Client: The target is a guanylate cyclase domain-containing protein from the Terrabacteria group: MQTELPTGTVTFLFTDVEESTRLLAELGTAEYAEALQGHRVVIRAALATHGGSEVDTQGDAFFCAFASARAAVACAETVQSSLAAGPIRVRIGIHTGEALVVDHHYVGID

The starting antibody Fv, numbered sequentially along each chain, is: VH: DVQLQESGPSLVKPSQTLSLTCSVTGDSKKVNRLSWIRKFPGNRLEYMGYVDKSGNTHYNPSLKSRISITRDTSKNQYYLDLNSVTTEDTATYYCANLQNFYWGQGTLVTVSA VL: DIVLTQSPATLSVTPGNSVSLSCRASQSIIANLHWYQQKSHESPRLLIKFVPLRASGIPSRFSGSGSGTDFTLSINSVETEDFGMYFCQQSFTLQPTFGGGTKLEIK

Computed backbone of the complex, before any changes:
Amino acid sequence: MQTELPTGTVTFLFTDVEESTRLLAELGTAEYAEALQGHRVVIRAALATHGGSEVDTQGDAFFCAFASARAAVACAETVQSSLAAGPIRVRIGIHTGEALVVDHHYVGID
Amino acid sequence: DVQLQESGPSLVKPSQTLSLTCSVTGDSKKVNRLSWIRKFPGNRLEYMGYVDKSGNTHYNPSLKSRISITRDTSKNQYYLDLNSVTTEDTATYYCANLQNFYWGQGTLVTVSA
Amino acid sequence: DIVLTQSPATLSVTPGNSVSLSCRASQSIIANLHWYQQKSHESPRLLIKFVPLRASGIPSRFSGSGSGTDFTLSINSVETEDFGMYFCQQSFTLQPTFGGGTKLEIK
């Protein structure tokens, strides 16, 4: 219900928690879950700031869409800055392509 | 869980070096970055700096000529050295792991002739 | 450095009433804002992390809101044990900074 998914030329942003297995082992289940809550708040706030849409979140990974590559890059920079002082680090990938939305899902993306 | 405990002298004379130890017990592997923070009379909090697992440090620029934060991994201890203290360095000193929100109990250090 | 300005410096309240404490950042810190309570002779007690996330064991009368530069800690129906100092802290940069504090005292 936040932002409708963009169509046409879309820039996607993916995040993945670095070394999640090691972090889980070090922190334990409860504290890792709390760290993930903080990381989710940070990523969602960055999306709101830069006009991104949360397409899907599976486990520790976010899949997001932007109408503009510039906005996606700015969001990535904000995410990395916001997480630098905390225990959760992420890898970020950005990809621009043509996309169509059907029933709130992207069709034809790899 | 993690326990942090500060120790050291409660009284230091001006011009001397204030030296404190932070002992980490419990799940010490959770402490990936150890910070020192102090609270002055009047309740102002000042971040002093950190040392991390790799030995990298960051110091508050206002203290950079006087501060050293080190660690002994074999003892799970972290050290604060503050050189050339004055009465304005009187404060309660805390060690903390701010990434996971663990704080020590604090130790009051008074700088007085 | 990111400056956090807390207001008011002192807030007098009768138990049972609700209050809001303000923390304003000198630049956007997105959602990297945390709130602590500190009573005399105690270490800071985490209340709220990352703006809205209540720490374990913190009563639901405490809530946080805001984003970017303007943040609020709300206490519904203040209780006598709530009196003390309140600090905000940012973790957006590698050098955390703290607000100057708000003293919550009985009216």
């Amino acid at each position: 219900m936040q932002t409708e998914l963009p169509t046409g030329t879309v820039t996607f942003l993916f995040t993945d928690v670095e070394e999640s297995t090691r972090l889980l082992a070090e922190l334990g289940t409860a504290e890792y879950a709390e760290a993930l809550q903080g990381h989710r708040v940070v990523i969602r706030a960055a999306l709101a700031t830069h006009g991104g849409s949360e397409v899907d979140t599976q486990g520790d990974a976010f899949f997001c869409a932007f109408a503009s590559a510039r906005a996606a890059v700015a969001c990535a920079e904000t995410v990395q800055s916001s997480l630098a002082a905390g225990p959760i680090r992420v890898r970020i990938g950005i990809h621009t392509g043509e996309a169509l939305v059907v029933d709130h899902h992207y069709v034809g993306i790899d | 869980d993690v326990q942090l405990q500060e120790s050291g002298p409660s009284l230091v004379k001006p011009s001397q070096t204030l030296s404190l130890t932070c002992s980490v017990t419990g799940d010490s592997k959770k402490v990936n970055r150890l910070s020192w923070i102090r609270k002055f009379p009047g309740n102002r909090l000042e971040y002093m700096g950190y040392v991390d697992k790799s030995g990298n440090t960051h110091y508050n620029p206002s203290l950079k000529s006087r501060i050293s934060i080190t660690r002994d991994t074999s003892k799970n201890q972290y050290y604060l050295d503050l050189n050339s203290v004055t009465t304005e360095d009187t404060a309660t000193y805390y060690c903390a792991n701010l990434q996971n929100f663990y704080w020590g109990q604090g130790t009051l250090v008074t700088v007085s002739a | 450095d990111i400056v956090l300005t807390q207001s008011p410096a002192t807030l007098s309240v009768t138990p049972g009433n609700s209050v809001s404490l303000s923390c304003r950042a000198s630049q956007s810190i997105i959602a990297n804002l945390h709130w602590y309570q500190q009573k005399s002779h105690e270490s800071p007690r985490l209340l709220i992390k990352f703006v809205p996330l209540r720490a374990s064991g913190i009563p639901s009368r405490f809530s946080g809101s805001g984003s970017g530069t303007d943040f609020t800690l709300s206490i519904n129906s203040v209780e006598t044990e709530d009196f003390g100092m309140y600090f905000c802290q940012q973790s957006f940069t590698l050098q955390p900074t703290f607000g100057g504090g708000t003293k919550l005292e009985i009216k």

Consultant: All the structures and outcomes here are computed predictions, untested by experiment.

Client: What happens with light Phe50→Asp and Leu53→Tyr?

Consultant: Predicted binding is much weaker. In the starting design, our template, light Phe50 lies against Gly38, Val41 and Val42 of a target helix, and light Leu53 against its Gln37 and Val41. The mutant cannot be placed reliably. A carboxylate probably suits that nonpolar patch poorly, though either replacement could be responsible.

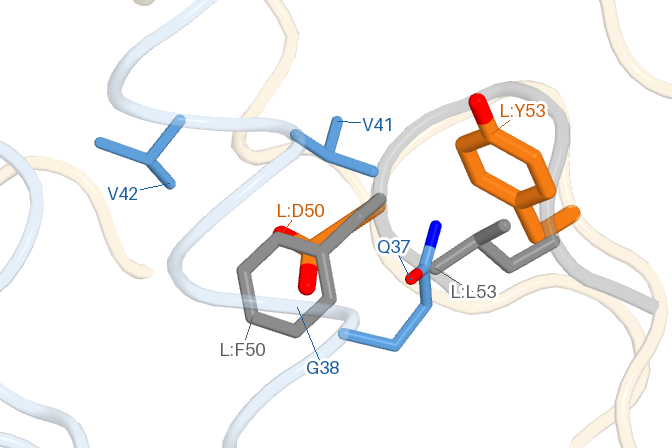
Light Phe50→Asp and Leu53→Tyr, with old side chains gray, new ones orange, and target Gln37, Gly38, Val41 and Val42 blue. Dashes in these pictures mark polar contacts in a single prediction; a bond that most other predictions lack is treated as absent in the text.

Client: And heavy Tyr102→Thr?

Consultant: Predicted binding is stronger, so this becomes the template. The tyrosine hydrogen-bonds to target Glu31, whereas threonine makes no lasting contact. Elsewhere, heavy Arg33 gains a hydrogen bond to the backbone of target Ala84. The smaller CDR-H3 residue may let the antibody settle differently.

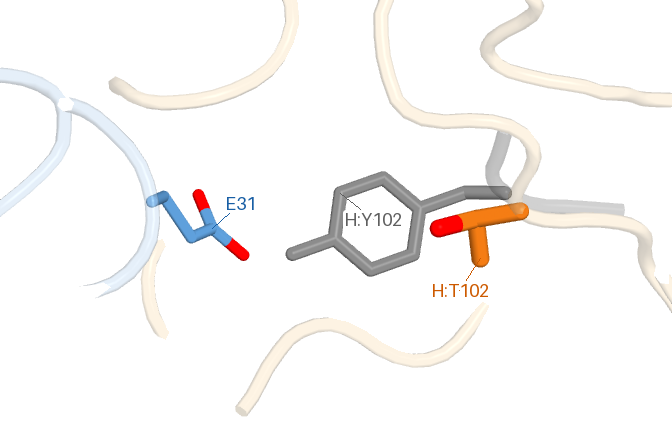
Heavy Tyr102→Thr beside target Glu31.

Client: What about heavy Asn100→Leu with light Asn32→Pro?

Consultant: That pair makes predicted binding far weaker. Heavy Leu100 rests on target Glu31, which the asparagine only grazes. Light Pro32 still touches target Ser82 but cannot donate the asparagine's hydrogen bond to its backbone, a plausible cost. Heavy Arg33 also loses its bond to target Ala84.

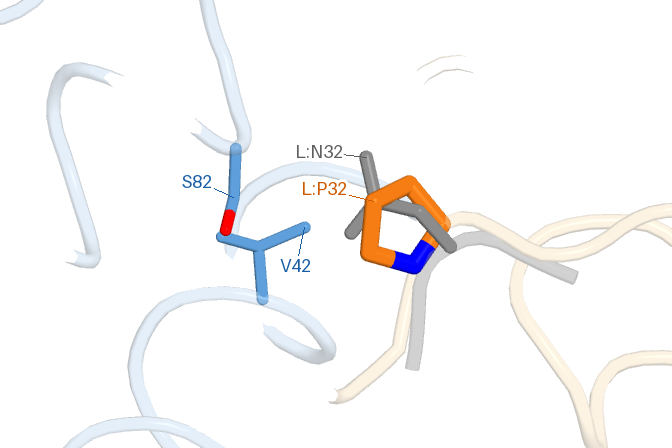
Light Asn32→Pro with target Val42 and Ser82.

Client: How does light Phe92→Tyr fare?

Consultant: Predicted binding is about the same, and the template stays. This CDR-L3 ring keeps its contact with target Ser82 and adds Ser81, while heavy Lys30 loses a hydrogen bond to the backbone of target Leu27. There seems to be room for the hydroxyl, without a net benefit.

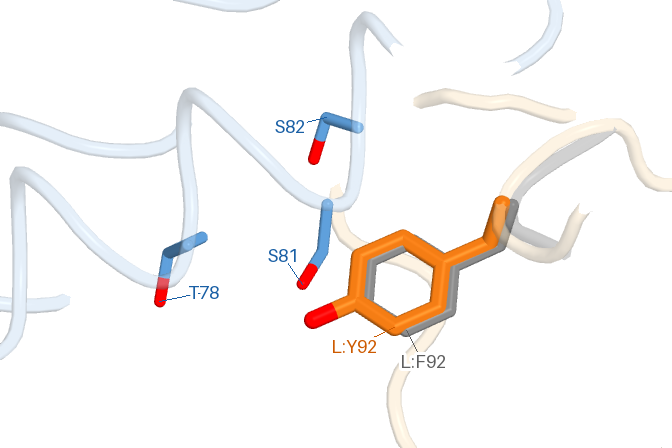
Light Phe92→Tyr near target Thr78, Ser81 and Ser82.

Client: Suppose we combine heavy Asp27→Arg and Arg33→Gln?

Consultant: There is little change in predicted binding, so neither is kept. Heavy Gln33 lacks the arginine's hydrogen bonds to the target backbone at Ala84 and Ala85, and heavy Arg27 gives up a faint touch on target Glu26. Neighbouring CDR-H1 lysines lose contacts too. The contacts don't explain why this costs so little.

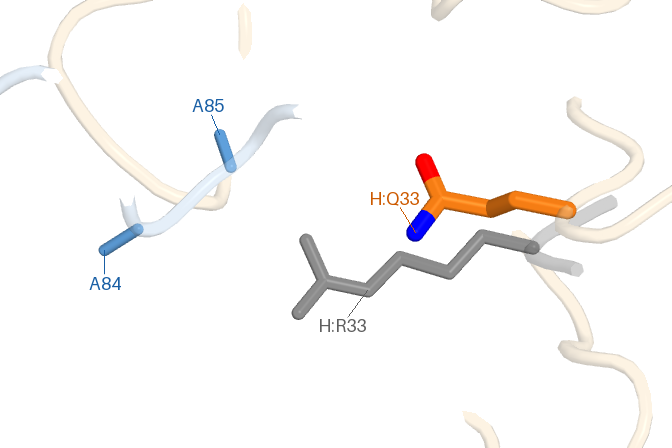
Heavy Arg33→Gln with target Ala84 and Ala85.

Client: What do heavy Asp27→Met and light Ala31→Ser do?

Consultant: They give weaker predicted binding. Light Ser31 skims target Val41 and Ala45 just as alanine does, and heavy Met27 has no stable contact. Heavy Lys30, however, loses its hold on target Leu27 and its salt bridge to Glu31, so the cost may come indirectly through CDR-H1.

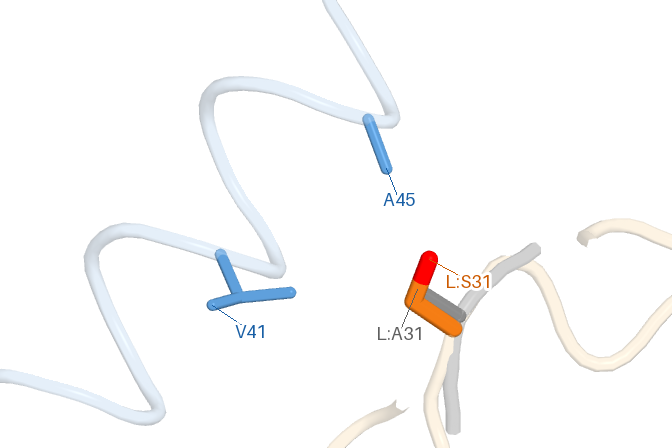
Light Ala31→Ser beside target Val41 and Ala45.

Client: And light Ile30→Thr with Phe50→Val?

Consultant: Predicted binding is a great deal weaker. Light Thr30 trades the isoleucine's packing against target Ala45 and Thr78 for a hydrogen bond to Ser82. Light Val50 reaches target Val41 but misses Gly38 and Val42. Both replacements shrink the nonpolar contact, and the new bond apparently cannot compensate.

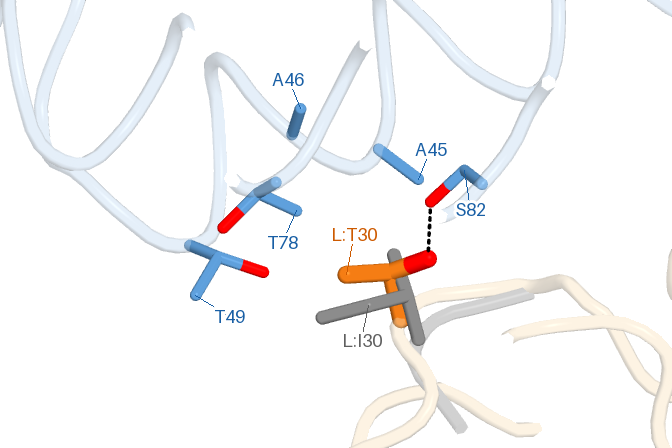
Light Ile30→Thr among target Ala45, Thr78 and Ser82.

Client: How about light Leu53→Gln together with Phe92→Tyr?

Consultant: This mutant's predicted binding is much weaker, and it has no dependable bound arrangement. Since light Tyr92 alone is neutral, suspicion falls on light Gln53. A polar amide is probably a poor substitute for leucine against target Gln37 and Val41.

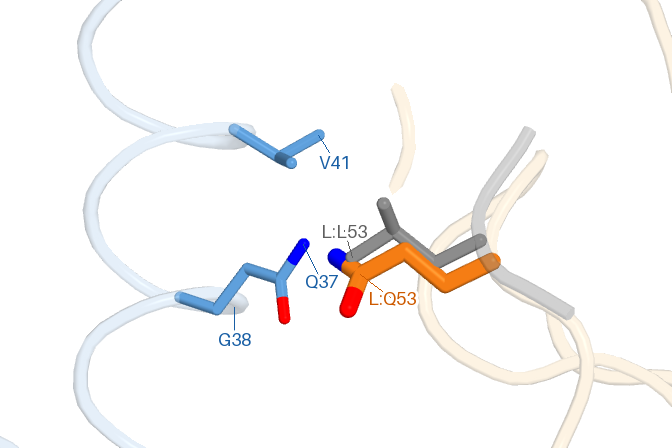
Light Leu53→Gln with target Gln37, Gly38 and Val41.

Client: What comes of light Ile30→Arg and Phe50→Leu?

Consultant: Far weaker predicted binding, with a placement too uncertain to show new contacts. Arginine brings a long, charged chain where isoleucine fits against target Ala45 and Thr78, and leucine removes the flat ring over target Gly38. Either could spoil the fit.

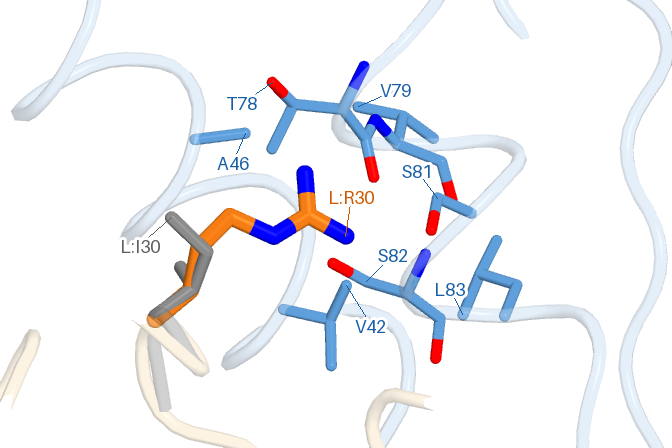
Light Ile30→Arg overlaid on the template's pose, near target Val42, Ala46, Thr78 and Ser82.

Client: And light Leu53→Tyr paired with Thr93→Leu?

Consultant: Predicted binding comes out weaker. Light Tyr53 keeps target Val41 but loses Gln37, while light Leu93, like the threonine, only brushes the target. Light Asn32 and Leu94 also stop packing against target Ser82 and Ala85, respectively. The added bulk may shift how the light chain sits.

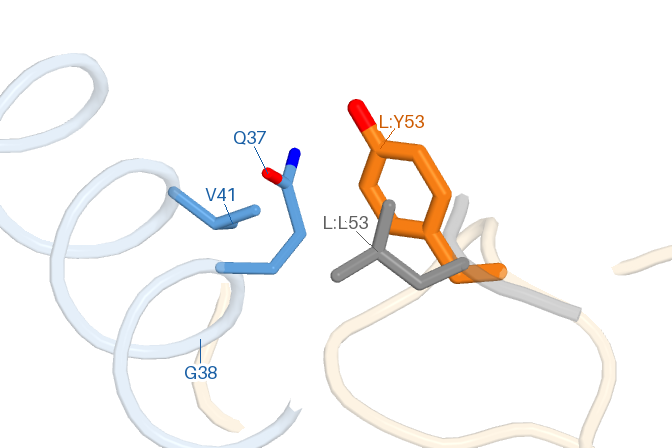
Light Leu53→Tyr beside target Gln37, Gly38 and Val41.

Client: What about heavy Asn100→Arg and light Ile30→Val?

Consultant: Here predicted binding is weaker. Heavy Arg100 only grazes target Leu27, Glu31 and Ala35, forming no salt bridge despite its charge. The shorter light Val30 holds target Ala45 but loses Thr78, and heavy Arg33 loses its bond to target Ala84. The two replacements' effects can't be separated.

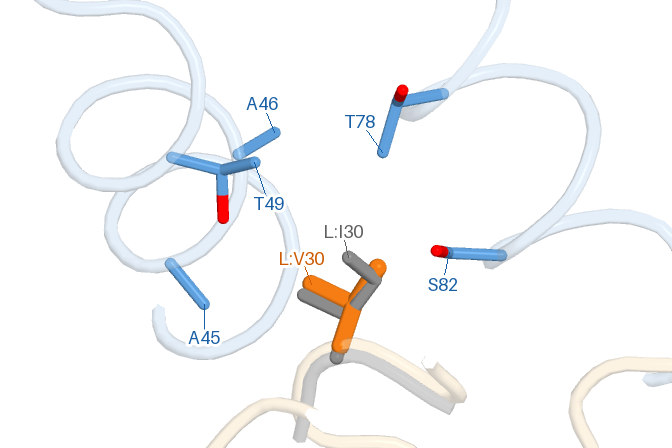
Light Ile30→Val with target Ala45, Thr78 and Ser82.

Client: How do heavy Arg33→Leu and light Lys49→Val compare with the template?

Consultant: They leave predicted binding much weaker, with no trustworthy pose. These nonpolar side chains can reproduce neither the arginine's bonds to target Ala84 and Ala85 nor the framework lysine's salt bridge to target Glu34. An earlier mutant tolerates glutamine at heavy 33, which points toward the salt bridge, although leucine could do its own harm.

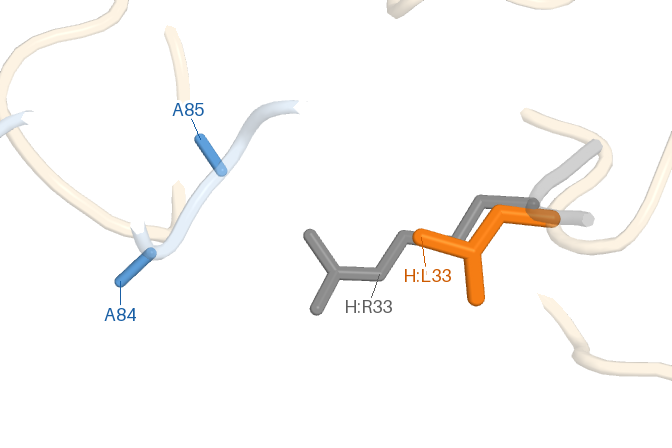
Heavy Arg33→Leu overlaid on the template's pose, with target Ala84 and Ala85.

Client: And heavy Lys30→Leu with light Leu53→Val?

Consultant: Again predicted binding is far weaker, and the mutant's position is unresolved. In the template, heavy Lys30 lies along target Leu27 and Glu31, bonding to the former's backbone and pairing with the latter's charge. A leucine side chain can make neither bond, and light Val53 may be too short to span target Gln37 and Val41.

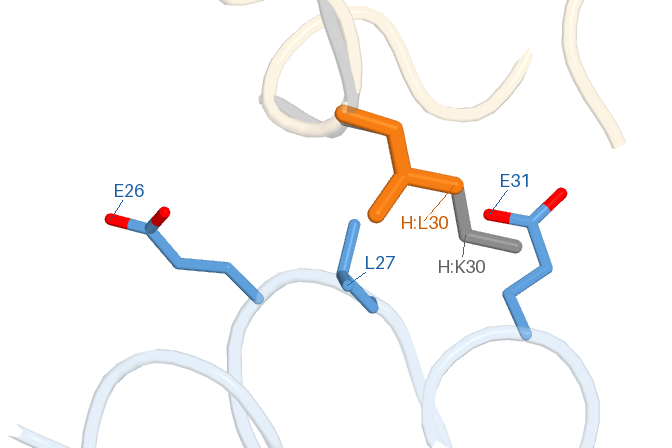
Heavy Lys30→Leu overlaid on the template's pose, with target Glu26, Leu27 and Glu31.

Client: What happens with heavy His58→Asn and Asn100→Leu?

Consultant: Predicted binding is stronger, and both enter the template. Heavy Leu100 turns a marginal contact into packing against target Leu27 and Glu31, although heavy Lys30 loses its backbone hydrogen bond. Heavy 58 has no lasting target contact either way, so leucine is the likelier contributor, though it isn't isolated. That also suggests light Pro32 is the liability in the earlier mutant containing this leucine.

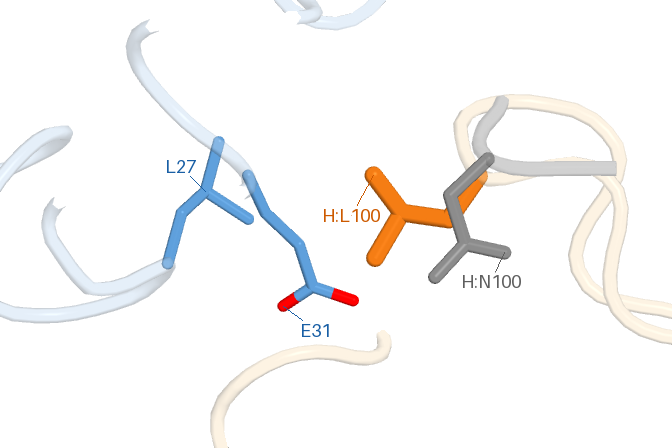
Heavy Asn100→Leu beside target Leu27 and Glu31.

Client: How about heavy Leu100→Val and light Leu53→Ile?

Consultant: The result is weaker predicted binding. Light Ile53 preserves the contacts with target Gln37 and Val41, but heavy Val100 no longer holds target Leu27 or Glu31, and heavy Lys29 slips off target Glu26. Valine probably lacks the reach, though isoleucine's different branching may also matter.

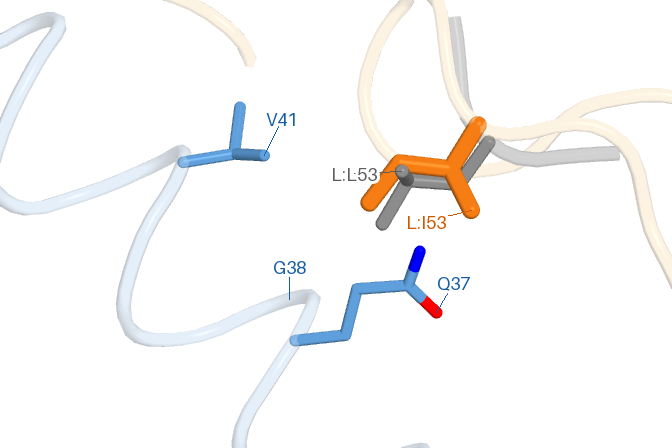
Light Leu53→Ile with target Gln37, Gly38 and Val41.

Client: And heavy Lys29→Ser with light Phe50→Tyr?

Consultant: Predicted binding is essentially unchanged, so the template stands. Light Tyr50 covers target Gly38, Val41 and Val42 as phenylalanine does, suggesting that the ring is what counts. Heavy Ser29 retains only a trace of the lysine's contact with target Glu26, and heavy Arg33 loses its bond to target Ala85, at no evident net cost.

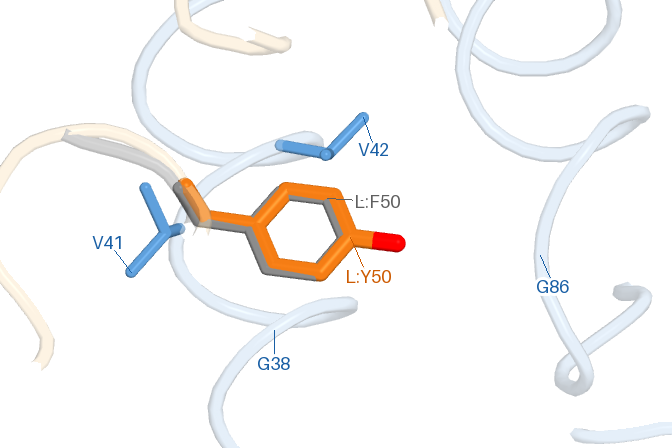
Light Phe50→Tyr near target Gly38, Val41, Val42 and Gly86.

Client: What do light Ile29→Val and Pro52→Tyr give?

Consultant: Stronger predicted binding, making this mutant the template. Light Tyr52 rests against target Val41, which proline hardly reaches, and light Asn32 gains another hydrogen bond to target Ser82. Fuller coverage of the valine plausibly helps. Light 29 has no steady contact before or after, but could act by adjusting CDR-L1.

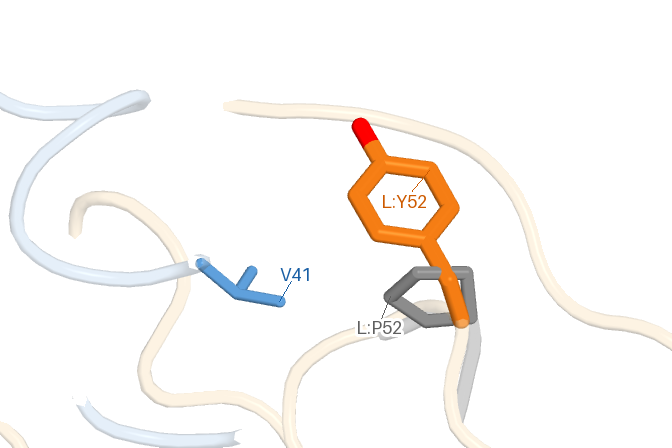
Light Pro52→Tyr beside target Val41.

Client: And heavy Gln99→Lys with light Phe92→Ile?

Consultant: Predicted binding turns weaker. Heavy Lys99 touches target Ala85 and Gly86 but lacks the glutamine's hydrogen bond to the Gly86 backbone and its packing against Pro87. Light Ile92 keeps target Ser82 and swaps packing against Ser81 for a backbone hydrogen bond. Heavy Lys53 also loses its salt bridge to target Glu26. Either replacement could account for the decline.

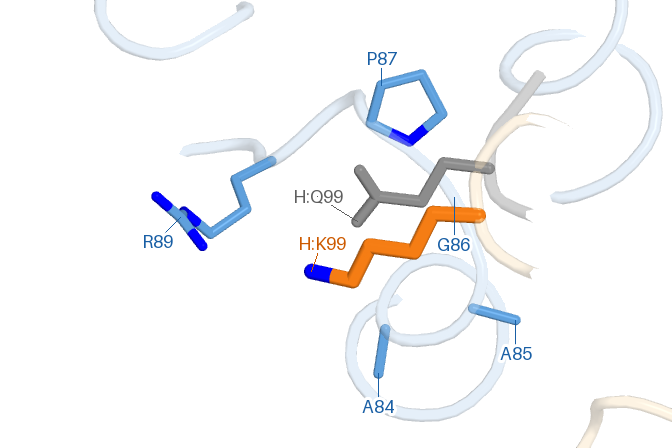
Heavy Gln99→Lys with target Ala85, Gly86, Pro87 and Arg89.

Client: Which design is best overall?

Consultant: The one carrying heavy His58→Asn, Asn100→Leu and Tyr102→Thr, plus light Ile29→Val and Pro52→Tyr. Its predicted binding is much stronger than the starting design's, and its interface is modelled with confidence. Its sequence is: VH: DVQLQESGPSLVKPSQTLSLTCSVTGDSKKVNRLSWIRKFPGNRLEYMGYVDKSGNTNYNPSLKSRISITRDTSKNQYYLDLNSVTTEDTATYYCANLQLFTWGQGTLVTVSA VL: DIVLTQSPATLSVTPGNSVSLSCRASQSVIANLHWYQQKSHESPRLLIKFVYLRASGIPSRFSGSGSGTDFTLSINSVETEDFGMYFCQQSFTLQPTFGGGTKLEIK

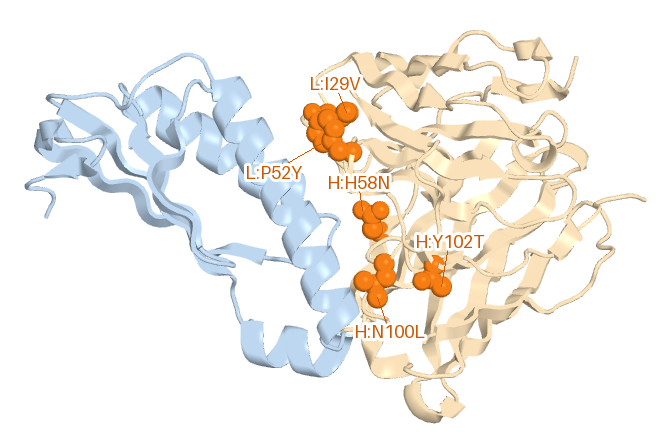
The final complex, with the target pale blue, the binder pale orange and side chains that differ from the start as orange spheres.

Client: So what does this target want from a binder?

Consultant: The predictions favor nonpolar cover over the target helix from Gln37 to Ala45: an aromatic ring at light 50, leucine at light 53, isoleucine at light 30 and probably tyrosine at light 52. Around it, they favor lysines at heavy 30, heavy 53 and light 49, facing target Glu31, Glu26 and Glu34, respectively. Light Asn32 and heavy Gln99 supply hydrogen bonds to target Ser82 and Gly86, and either phenylalanine or tyrosine serves at light 92. In CDR-H3, threonine is favored over tyrosine at heavy 102, and leucine appears to give heavy 100 the reach to meet target Leu27.

Most replacements come in pairs, so individual warnings are inferences. Still, the predictions argue against shrinking the light chain's nonpolar contacts or making them strongly polar, placing proline at light 32, or trading the salt-bridging lysines at heavy 30 and light 49 for hydrophobic residues.